Target: Antitoxin, from Bacteria (the sequence may be one domain of it): MALSDKEFNDIIEKFSKLCRKSFSETLRDLCSEAGIEFKLILSGPEKKEILKVLLKKDEFSDLLEDDTKKKIMEWLESKRGGRKKRESD
Starting binder, an antibody Fv, numbered sequentially along each chain as shown: VH: EVQLVESGGGLVQPGGSLRLSCAASGFDVDDFNIHWVRQAPGKGLEWVASISDGGGSTSYADSVKGRFTISADTSKNTAYLQMNSLRAEDTAVYYCARGPTIYTDDGSYGYLMEYWGQGTLVTVSS VL: DIQMTQSPSSLSASVGDRVTITCRASQSISDFLAWYQQKPGKAPKLLIYSADKLQSGVPSRFSGSRSGTDFTLTISSLQPEDFATYYCQQHTSNPPYTFGQGTKVEIK

This is the structural model for those sequences.
């Protein structure tokens, strides 16, 4: 099951505070790192690519609750999100 | 080519049930938010139900809460509106629509209804 | 619930006229206001989102603006294909995603 938009928003906000950046600056940087065009209009695949980038950031990933990480990983492994093997990408 | 095609409408007696389908092509139904909006003959648009991308959340208008259920089936690339305990006031053309989530600079968010199907008519009458 | 009050209910205009339709939200919705066009027997078509953003493929004669909780759709030079009914809609994250009652634009 995917994250709700509230859950996705809360994750981006938490990271923005860690980075001392605005929500939009944070999203711009994450889109750039994910190799997608920066925009504030997102579909499921774009949200997934952003979350992939976030989970690779050890400092931030360690701040996420285990249940949240599990939910993200389950969503990223969905048929439509392209399979991610346990090995690092 | 993005397309949404509604089906399953028809004539039904009060208290009856129908399941509407919204068949998606040109995109995966799970990737976008899906909305049902209805329009009674000669009247304006009324939002009915929404399901967020990946099924993360659902919402319903008060007038249909407890009677209607929105869902999506990725294997058939189709969204559904299960309508139970139908009433005369449910008579309308039912549209499905898809759209993304939009965010603002301050982290507020909302939903767009970018693409719409052509609708399917539901008539609830004795 | 957020109420969307749209005015006028209908208007008559000639090709070439500047047409203005207004919509008021009962509480703050930030910029989350969309405008739709609907022709008889057809599905609505998104014109404007986020108060003033033009949807792809929509002619530049359509524009939107916001002042507080008051929103305006403007058609700078009305064309024959613009005779239709127009709806505003709040598109915040807070359901119900309420539409205005519509404004019918007719040939004068």
């Amino acid at each position: 099951m995917a994250l709700s938009d509230k859950e996705f928003n809360d994750i981006i906000e938490k990271f923005s505070k860690l980075c001392r950046k605005s929500f939009s600056e944070t999203l711009r940087d994450l889109c750039s790192e994910a190799g997608i065009e920066f925009k504030l209009i997102l579909s499921g695949p774009e949200k997934k690519e952003i979350l992939k980038v976030l989970l690779k950031k050890d400092e931030f990933s360690d701040l996420l609750e285990d249940d949240t990480k599990k939910k993200i990983m389950e969503w990223l492994e969905s048929k439509r999100g392209g399979r991610k093997k346990r090995e690092s990408d | 080519e993005v397309q949404l095609v509604e089906s399953g409408g028809g004539l039904v007696q009060p208290g009856g049930s129908l399941r509407l389908s919204c068949a998606a092509s040109g995109f995966d139904v799970d990737d976008f938010n899906i909305h049902w909006v209805r329009q009674a003959p000669g009247k304006g648009l009324e939002w009915v139900a929404s399901i967020s991308d990946g099924g993360g959340s659902t919402s319903y208008a008060d007038s249909v809460k407890g009677r209607f259920t929105i869902s999506a089936d990725t294997s058939k690339n189709t969204a559904y509106l299960q309508m139970n305990s139908l009433r005369a006031e449910d008579t309308a053309v039912y549209y499905c629509a898809r759209g993304p989530t939009i965010y603002t600079d301050d982290g507020s968010y909302g939903y767009l209804m970018e693409y719409w199907g052509q609708g399917t008519l539901v008539t609830v009458s004795s | 619930d957020i109420q969307m009050t749209q005015s006028p209910s209908s208007l008559s205009a000639s090709v070439g006229d500047r047409v203005t339709i207004t919509c008021r939200a009962s509480q703050s919705i930030s910029d989350f206001l969309a405008w739709y066009q609907q022709k008889p027997g057809k599905a609505p078509k998104l014109l404007i989102y986020s108060a003033d953003k033009l949807q792809s493929g929509v002619p530049s004669r359509f524009s939107g603006s916001r002042s507080g909780t008051d929103f305006t759709l403007t058609i700078s030079s009305l064309q024959p294909e613009d005779f239709a009914t127009y709806y505003c809609q709040q598109h915040t994250s807070n359901p119900p995603y309420t539409f205005g009652q519509g404004t019918k634009v007719e040939i004068k």

No laboratory binding data are used here: the structures and the outcomes are both computed, so every effect below is a prediction.

## Trial 1: VH D28N, D105M and Y111Q

The binder bearing D28N, D105M and Y111Q is predicted to stick to the target much worse than the template, which at this point is the starting design. In the template, D28 in CDR-H1 forms a salt bridge with target R80. In CDR-H3, D105 hydrogen-bonds to target S24, and Y111 both hydrogen-bonds to and packs against target D5. The model finds no reliable placement for the variant, so there are no new contacts to read. A likely factor is lost charge, since N28 and M105 are both neutral, but the three mutations can't be separated. The template stays.

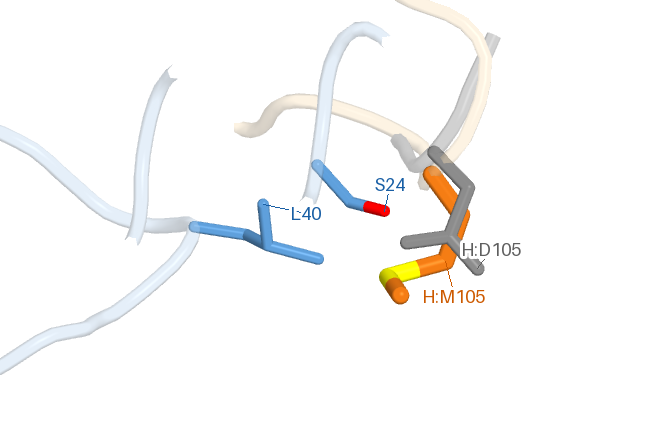
Close-up of VH D105M near target residues S24 and L40, with the old side chain in gray, the new one in orange and the target's residues in blue. Each close-up shows one of several predicted models, with close polar atoms joined by dashes; a bond that most other predictions lack is treated as absent in the text.

## Trial 2: VH G107A and Y109T

For the G107A and Y109T variant, the predicted strength of binding shrinks a great deal. Both positions are in CDR-H3. G107 uses its backbone to hydrogen-bond to target N9, while Y109 lies against D5, K6 and N9 of the target and hydrogen-bonds to the backbone of K6. The variant has no trustworthy modelled pose. Threonine has no aromatic ring and covers far less surface than tyrosine, which may be part of the problem, though G107A could matter just as much. The template is unchanged.

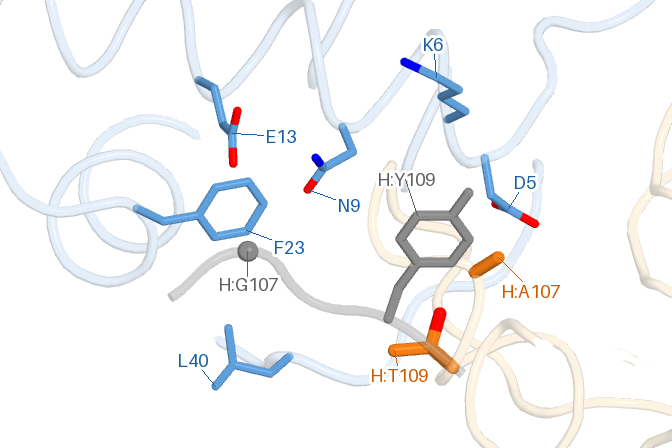
Close-up of VH Y109T and G107A, with the variant laid onto the earlier design's pose, near target residues D5, K6, N9, E13, F23 and L40.

## Trial 3: VH G107I and Y109D

Carrying G107I and Y109D, the binder forms a predicted interaction with the target that is much weaker than that of the template. These are the same two CDR-H3 positions, so the contacts at stake are again G107's backbone hydrogen bond to target N9 and Y109's packing on D5, K6 and N9. Once more the model can't place the variant with confidence. Aspartate removes the ring and puts a negative charge where target D5 is already negative, a plausible source of repulsion. The bulky isoleucine may also contribute. The template stays.

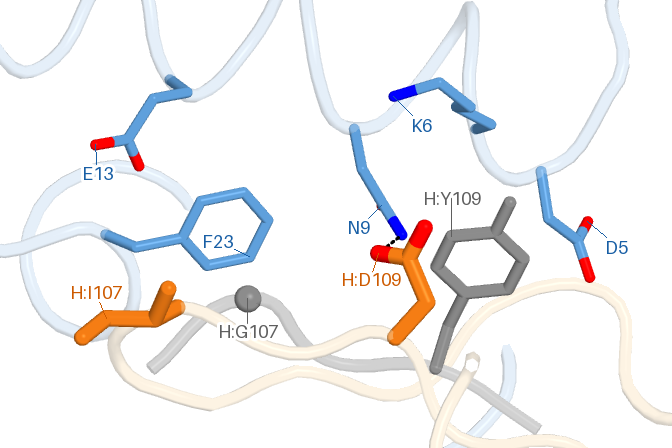
Close-up of VH Y109D and G107I near target residues D5, K6, N9, E13 and F23.

## Trial 4: VH T101M and Y111E

After T101M and Y111E, the affinity for the target is predicted to be much lower. T101, in CDR-H3, hydrogen-bonds to target D5 and K47, packs on D5, and pairs backbone to backbone with L42. Y111 reaches the same D5. Neither replacement has a dependable modelled position. Methionine can't replace threonine's side-chain hydrogen bonds, and glutamate would bring a second negative charge near D5. Either could be the cause, and the trial doesn't say which. The template is kept.

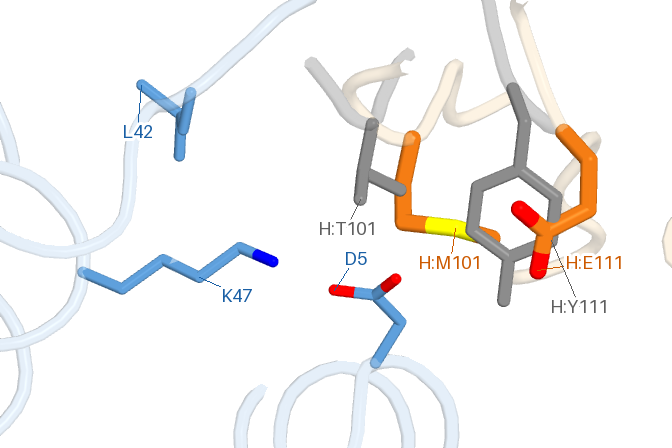
Close-up of VH T101M and Y111E near target residues D5, L42 and K47.

## Trial 5: VH D28Y, D53N and D105E

The binder bearing D28Y, D53N and D105E is predicted to stick to the target better than the template. In CDR-H1, Y28 gives up the salt bridge with target R80 but packs on R80, R83 and R86. In CDR-H2, D53 sat close to the like-charged D5 of the target while bridging to K47; N53 keeps a hydrogen bond to K47 and its packing on G44. In CDR-H3, E105 retains D105's contacts with S24 and adds a backbone pairing. Easing the repulsion from D5 may help, but some contacts elsewhere disappear and no single mutation can be credited. All three carry forward into the new template.

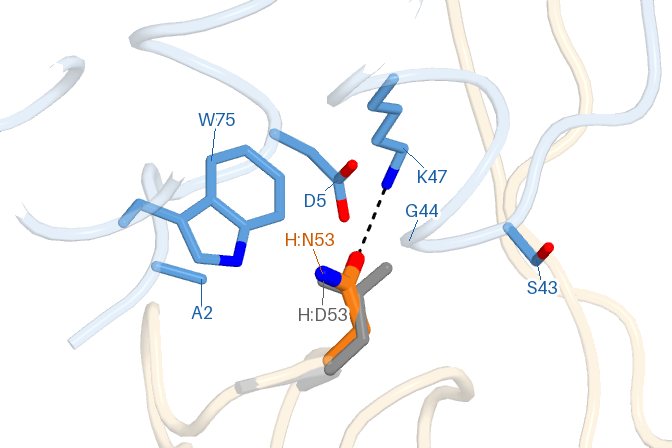
Close-up of VH D53N near target residues A2, D5, S43, G44, K47 and W75.

## Trial 6: VH F32D, N53D and Y111R

For the F32D, N53D and Y111R variant, the predicted strength of binding shrinks sharply. In the template, F32 of CDR-H1 packs on target S43, N53 packs on G44 and hydrogen-bonds to K47, and Y111 contacts D5. No confident placement emerges for the variant. N53D restores the acid that sat near D5 in the starting design. Arginine at 111 should attract D5, so charge alone doesn't explain the result; the missing aromatic ring might. The template stays as it was after trial 5.

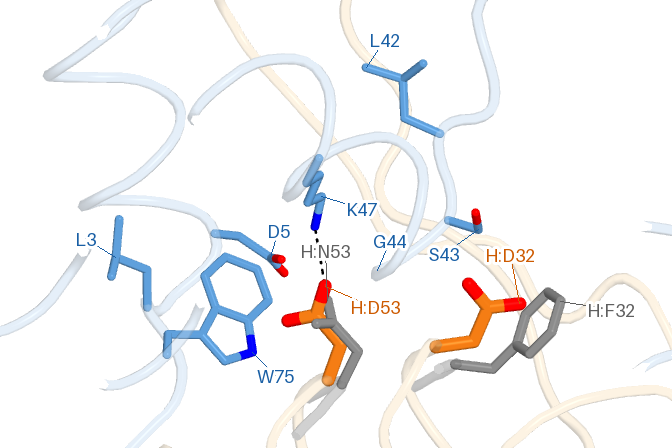
Close-up of VH N53D and F32D near target residues L3, D5, L42, S43, G44, K47 and W75.

## Trial 7: VH Y28D, F32D and I102S

Carrying Y28D, F32D and I102S, the binder forms a predicted interaction with the target that is stronger than that of the template. The modelled pose shifts. D28 now forms a salt bridge with target K48 and hydrogen-bonds to the backbone of R80 and G81. D32 still packs on S43 and adds a hydrogen bond to the backbone of G44. In CDR-H3, I102 packed on I41, whereas S102 makes only light contact there. Nearby, D31 gains a salt bridge with K48 and a hydrogen bond to W75, while D30 loses its salt bridge with R80. Acids facing a basic patch are a reasonable explanation, though the credit is shared. All three mutations join the template.

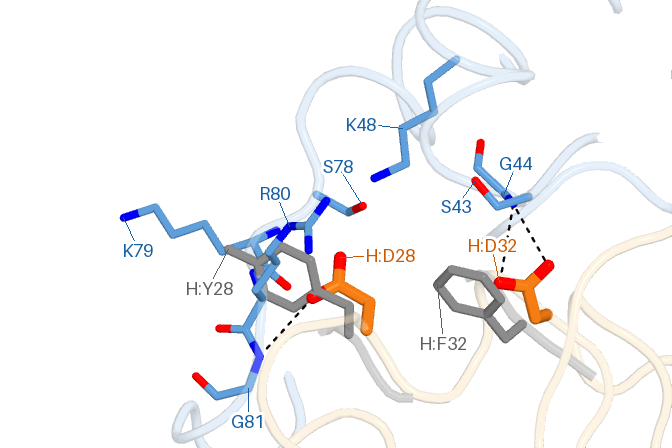
Close-up of VH Y28D and F32D, with the old binder laid onto the new pose, near target residues S43, G44, K48, S78, K79, R80 and G81.

## Trial 8: VH D30N and Y111K

After D30N and Y111K, the affinity for the target is predicted to be much lower. D30, in CDR-H1, has only marginal contact with target M1 and A2 in the current template. Y111 is more engaged, hydrogen-bonding to and packing on D5. The variant can't be placed reliably. Lysine could attract D5 but offers no aromatic face, so the loss of the ring is the likelier reason, with D30N not ruled out. The template is unchanged.

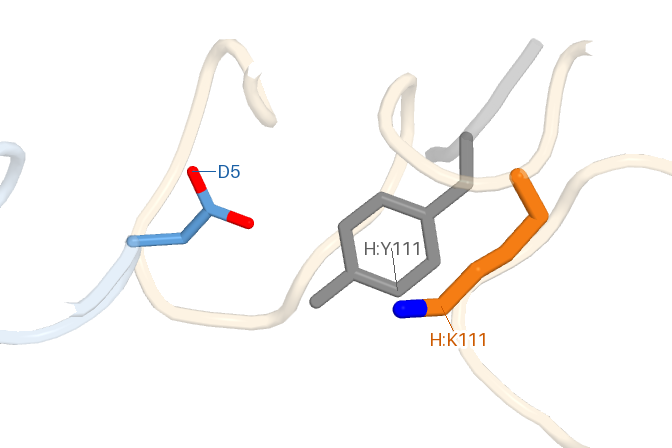
Close-up of VH Y111K, with the variant laid onto the earlier design's pose, near target residue D5.

## Trial 9: VH G54Y and T101A

The binder bearing G54Y and T101A is predicted to stick to the target much worse than the template. G54 in CDR-H2 lightly touches target M1 and A2, so tyrosine adds a great deal of bulk at a close approach. T101 holds D5 and K47 through hydrogen bonds, and alanine has no polar group to do that. Either change could be enough to upset the modelled complex, which has no confident pose to inspect. The template stays.

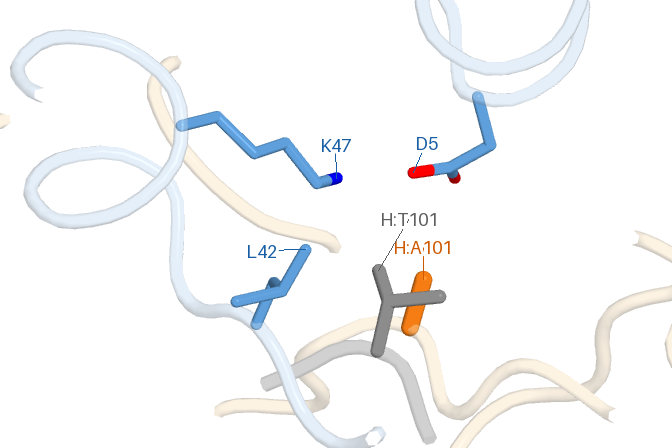
Close-up of VH T101A near target residues D5, L42 and K47.

## Trial 10: VH F27G, N33E and G107R

For the F27G, N33E and G107R variant, the predicted strength of binding shrinks heavily. In the template all three have only slight contact with the target: F27 with R80, N33 with D5, and G107 with N9 and F23. No new arrangement can be trusted. N33E places an acid near the acidic D5, and G107R puts a long side chain where there was none. Both are plausible problems, but the contacts don't settle it. The template is kept.

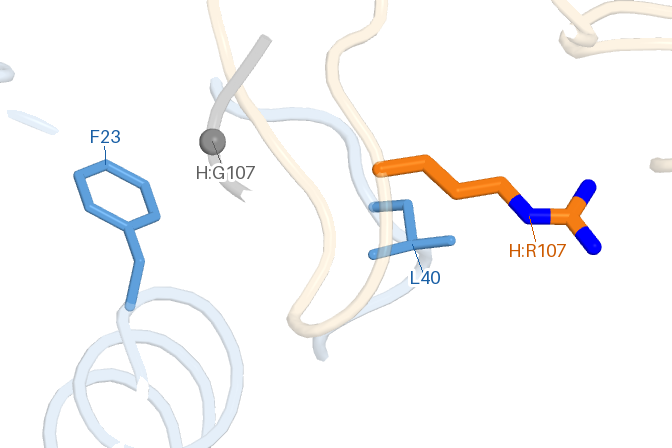
Close-up of VH G107R, with the variant laid onto the earlier design's pose, near target residues F23 and L40.

## Trial 11: VH P100R, Y103H and E105I

Carrying P100R, Y103H and E105I, the binder forms a predicted interaction with the target that is much weaker than that of the template. All three sit in CDR-H3. P100 packs on target I41 and S43. Y103 hydrogen-bonds to N9 and packs on F23, L27 and L42. E105 hydrogen-bonds to S24 and forms a salt bridge with R28. The model loses a confident pose. Isoleucine can't replace glutamate's charge or polar contacts, which probably hurts, but the other two changes are tangled up with it. The template stays.

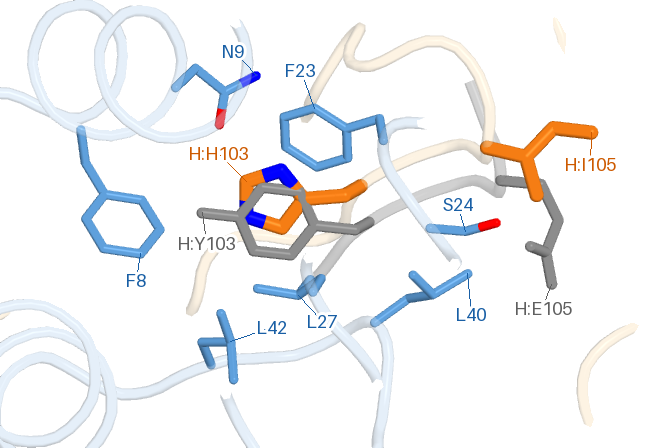
Close-up of VH Y103H and E105I near target residues F8, N9, F23, S24, L27, L40 and L42.

## Trial 12: VH D28E, R98A and Y109K

After D28E, R98A and Y109K, the affinity for the target is predicted to be far lower. D28 forms a salt bridge with target K48, R98 in CDR-H3 only grazes S43 and P45, and Y109 packs on D5 and N9. The variant has no dependable placement. D28E keeps the charge, so charge loss there isn't the answer. Losing Y109's aromatic surface is a better candidate, though not an isolated one. The template is unchanged.

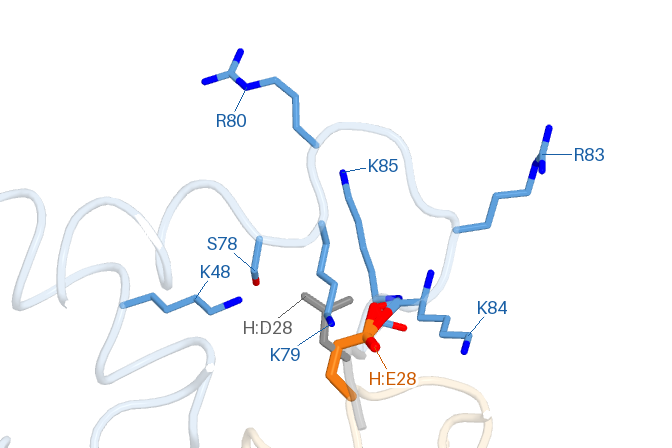
Close-up of VH D28E near target residues K48, S78, K79, R80, R83, K84 and K85.

## Trial 13: VH D31M, S102I and Y103Q

The binder bearing D31M, S102I and Y103Q is predicted to stick to the target much worse than the template. D31 in CDR-H1 forms a salt bridge with target K48 and hydrogen-bonds to W75. Methionine, being uncharged, can't maintain that salt bridge. Y103Q also removes the ring that packs on F23, L27 and L42, while S102I restores the starting residue. No confident pose shows which change does the damage. The template stays.

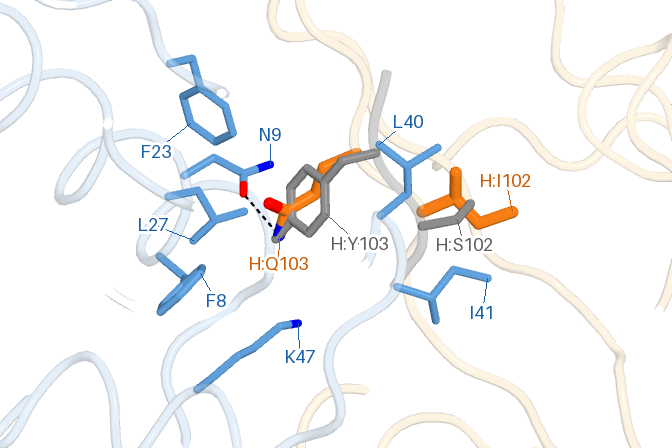
Close-up of VH Y103Q and S102I near target residues F8, N9, F23, L27, L40, I41 and K47.

## Trial 14: VH G54H, T101M and E105T

For the G54H, T101M and E105T variant, the predicted strength of binding shrinks, and this time there is a pose to examine. H54 packs on target S4. M101 keeps its backbone pairing with L42 and packs on D5 and K47, but the hydrogen bonds to D5 and K47 are gone. T105 retains only a backbone hydrogen bond to S24, losing the salt bridge with R28. The lost polar contacts plausibly outweigh the added packing. The template is kept.

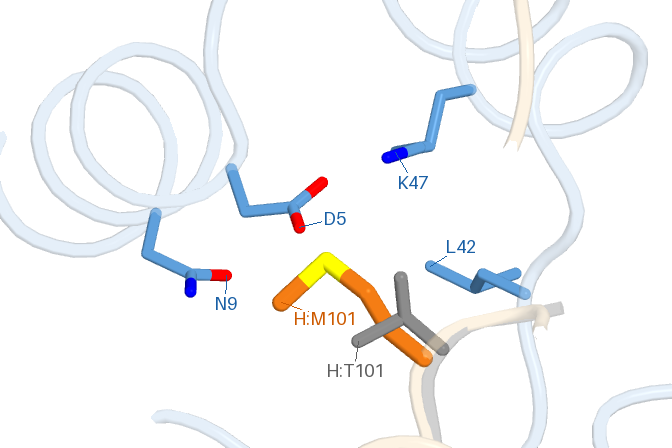
Close-up of VH T101M near target residues D5, N9, L42 and K47.

## Trial 15: VH D30E, T101Y and G107S

Carrying D30E, T101Y and G107S, the binder forms a predicted interaction with the target that is much weaker than that of the template. D30E preserves charge at a position with little contact. T101Y keeps a hydroxyl but is far larger than threonine, at a spot already close to target D5, K47 and L42. G107S adds a small side chain beside N9 and F23. Crowding is a fair guess, but with no reliable pose it remains one. The template stays.

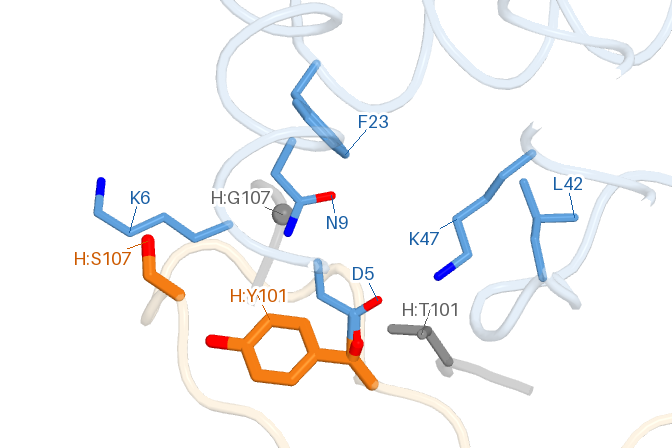
Close-up of VH T101Y and G107S near target residues D5, K6, N9, F23, L42 and K47.

## Trial 16: VH N53T and Y103M

After N53T and Y103M, the affinity for the target is predicted to be much lower, even though many contacts survive. T53 keeps the hydrogen bond to the backbone of target L3. M103 still packs on F23 and L42, adds F8, and keeps its backbone pairing with L40, but loses the hydrogen bond to N9 and the packing on L27. E105 also loses a hydrogen bond to S24. Methionine is greasy enough for this pocket but can't replace the tyrosine hydroxyl, a likely part of the drop. The template is unchanged.

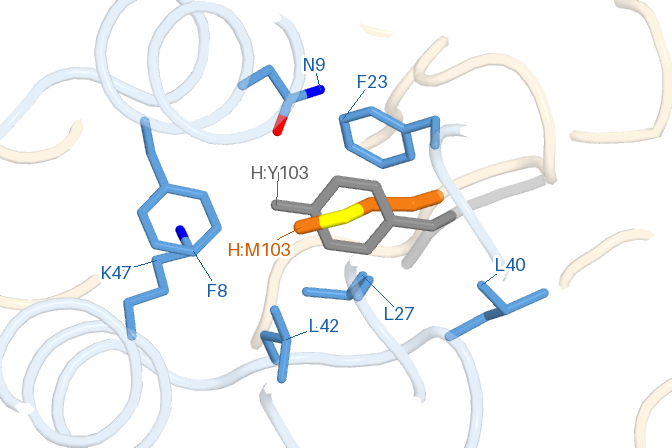
Close-up of VH Y103M near target residues F8, N9, F23, L27, L40, L42 and K47.

## Trial 17: VH G26D and P100L

The binder bearing G26D and P100L is predicted to stick to the target better than the template. D26, in CDR-H1, has no steady contact with the target. L100, in CDR-H3, still packs on target S43 but gives up I41. Elsewhere N53 begins to pack on A2, while D28 loses its hydrogen bond to the backbone of R80. These modest trades don't really explain the gain. Both mutations are carried forward, making this the best design overall, and it is predicted to be far better than the start.

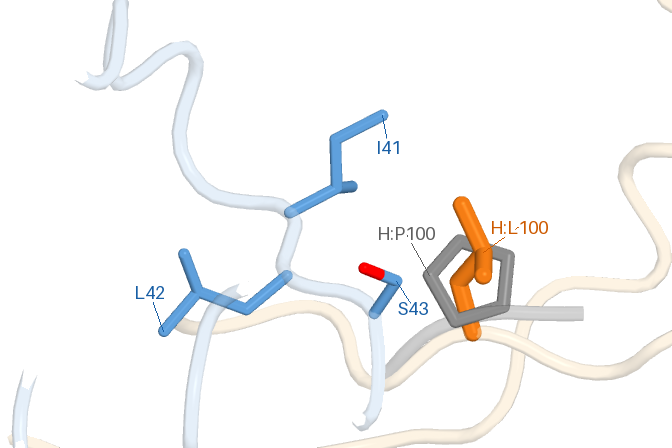
Close-up of VH P100L near target residues I41, L42 and S43.

Final design: VH: EVQLVESGGGLVQPGGSLRLSCAASDFDVDDDNIHWVRQAPGKGLEWVASISNGGGSTSYADSVKGRFTISADTSKNTAYLQMNSLRAEDTAVYYCARGLTSYTEDGSYGYLMEYWGQGTLVTVSS VL: DIQMTQSPSSLSASVGDRVTITCRASQSISDFLAWYQQKPGKAPKLLIYSADKLQSGVPSRFSGSRSGTDFTLTISSLQPEDFATYYCQQHTSNPPYTFGQGTKVEIK

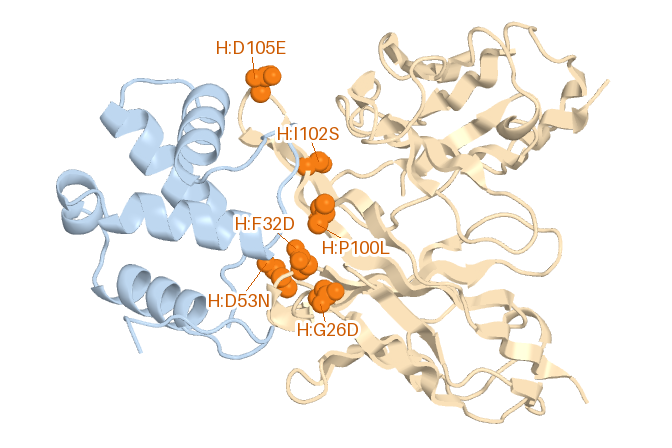
The whole final complex, with the target in pale blue, the binder in pale orange, and the side chains that differ from the start as orange spheres.

## What this target wants from a binder

The predictions favor a CDR-H3 built around three tyrosines. Y103 combines packing on target F23, L27 and L42 with a hydrogen bond to N9, and histidine, glutamine and methionine all appear in failed combinations. Y109 and Y111 work around D5, and every non-aromatic replacement tried there, whatever its charge, comes with a large predicted loss. T101 is best left as a small polar residue facing D5 and K47. An acid suits position 105, next to S24, with glutamate in the best design. G107 is best kept without a side chain.

In CDR-H1, acids at 31 and 32 suit the stretch around K48, W75 and G44. Position 28 is less clear, since both tyrosine and aspartate appear in improved designs. In CDR-H2, N53 is favored over an acid near D5, and bulk at G54 is best avoided. Serine at 102 and leucine at 100 belong to improved combinations, but their own contributions are unproven.

Most of these mutations were tried together, so these are leanings rather than rules. The safest course is to keep the tyrosines, T101 and G107, and to test other changes one at a time.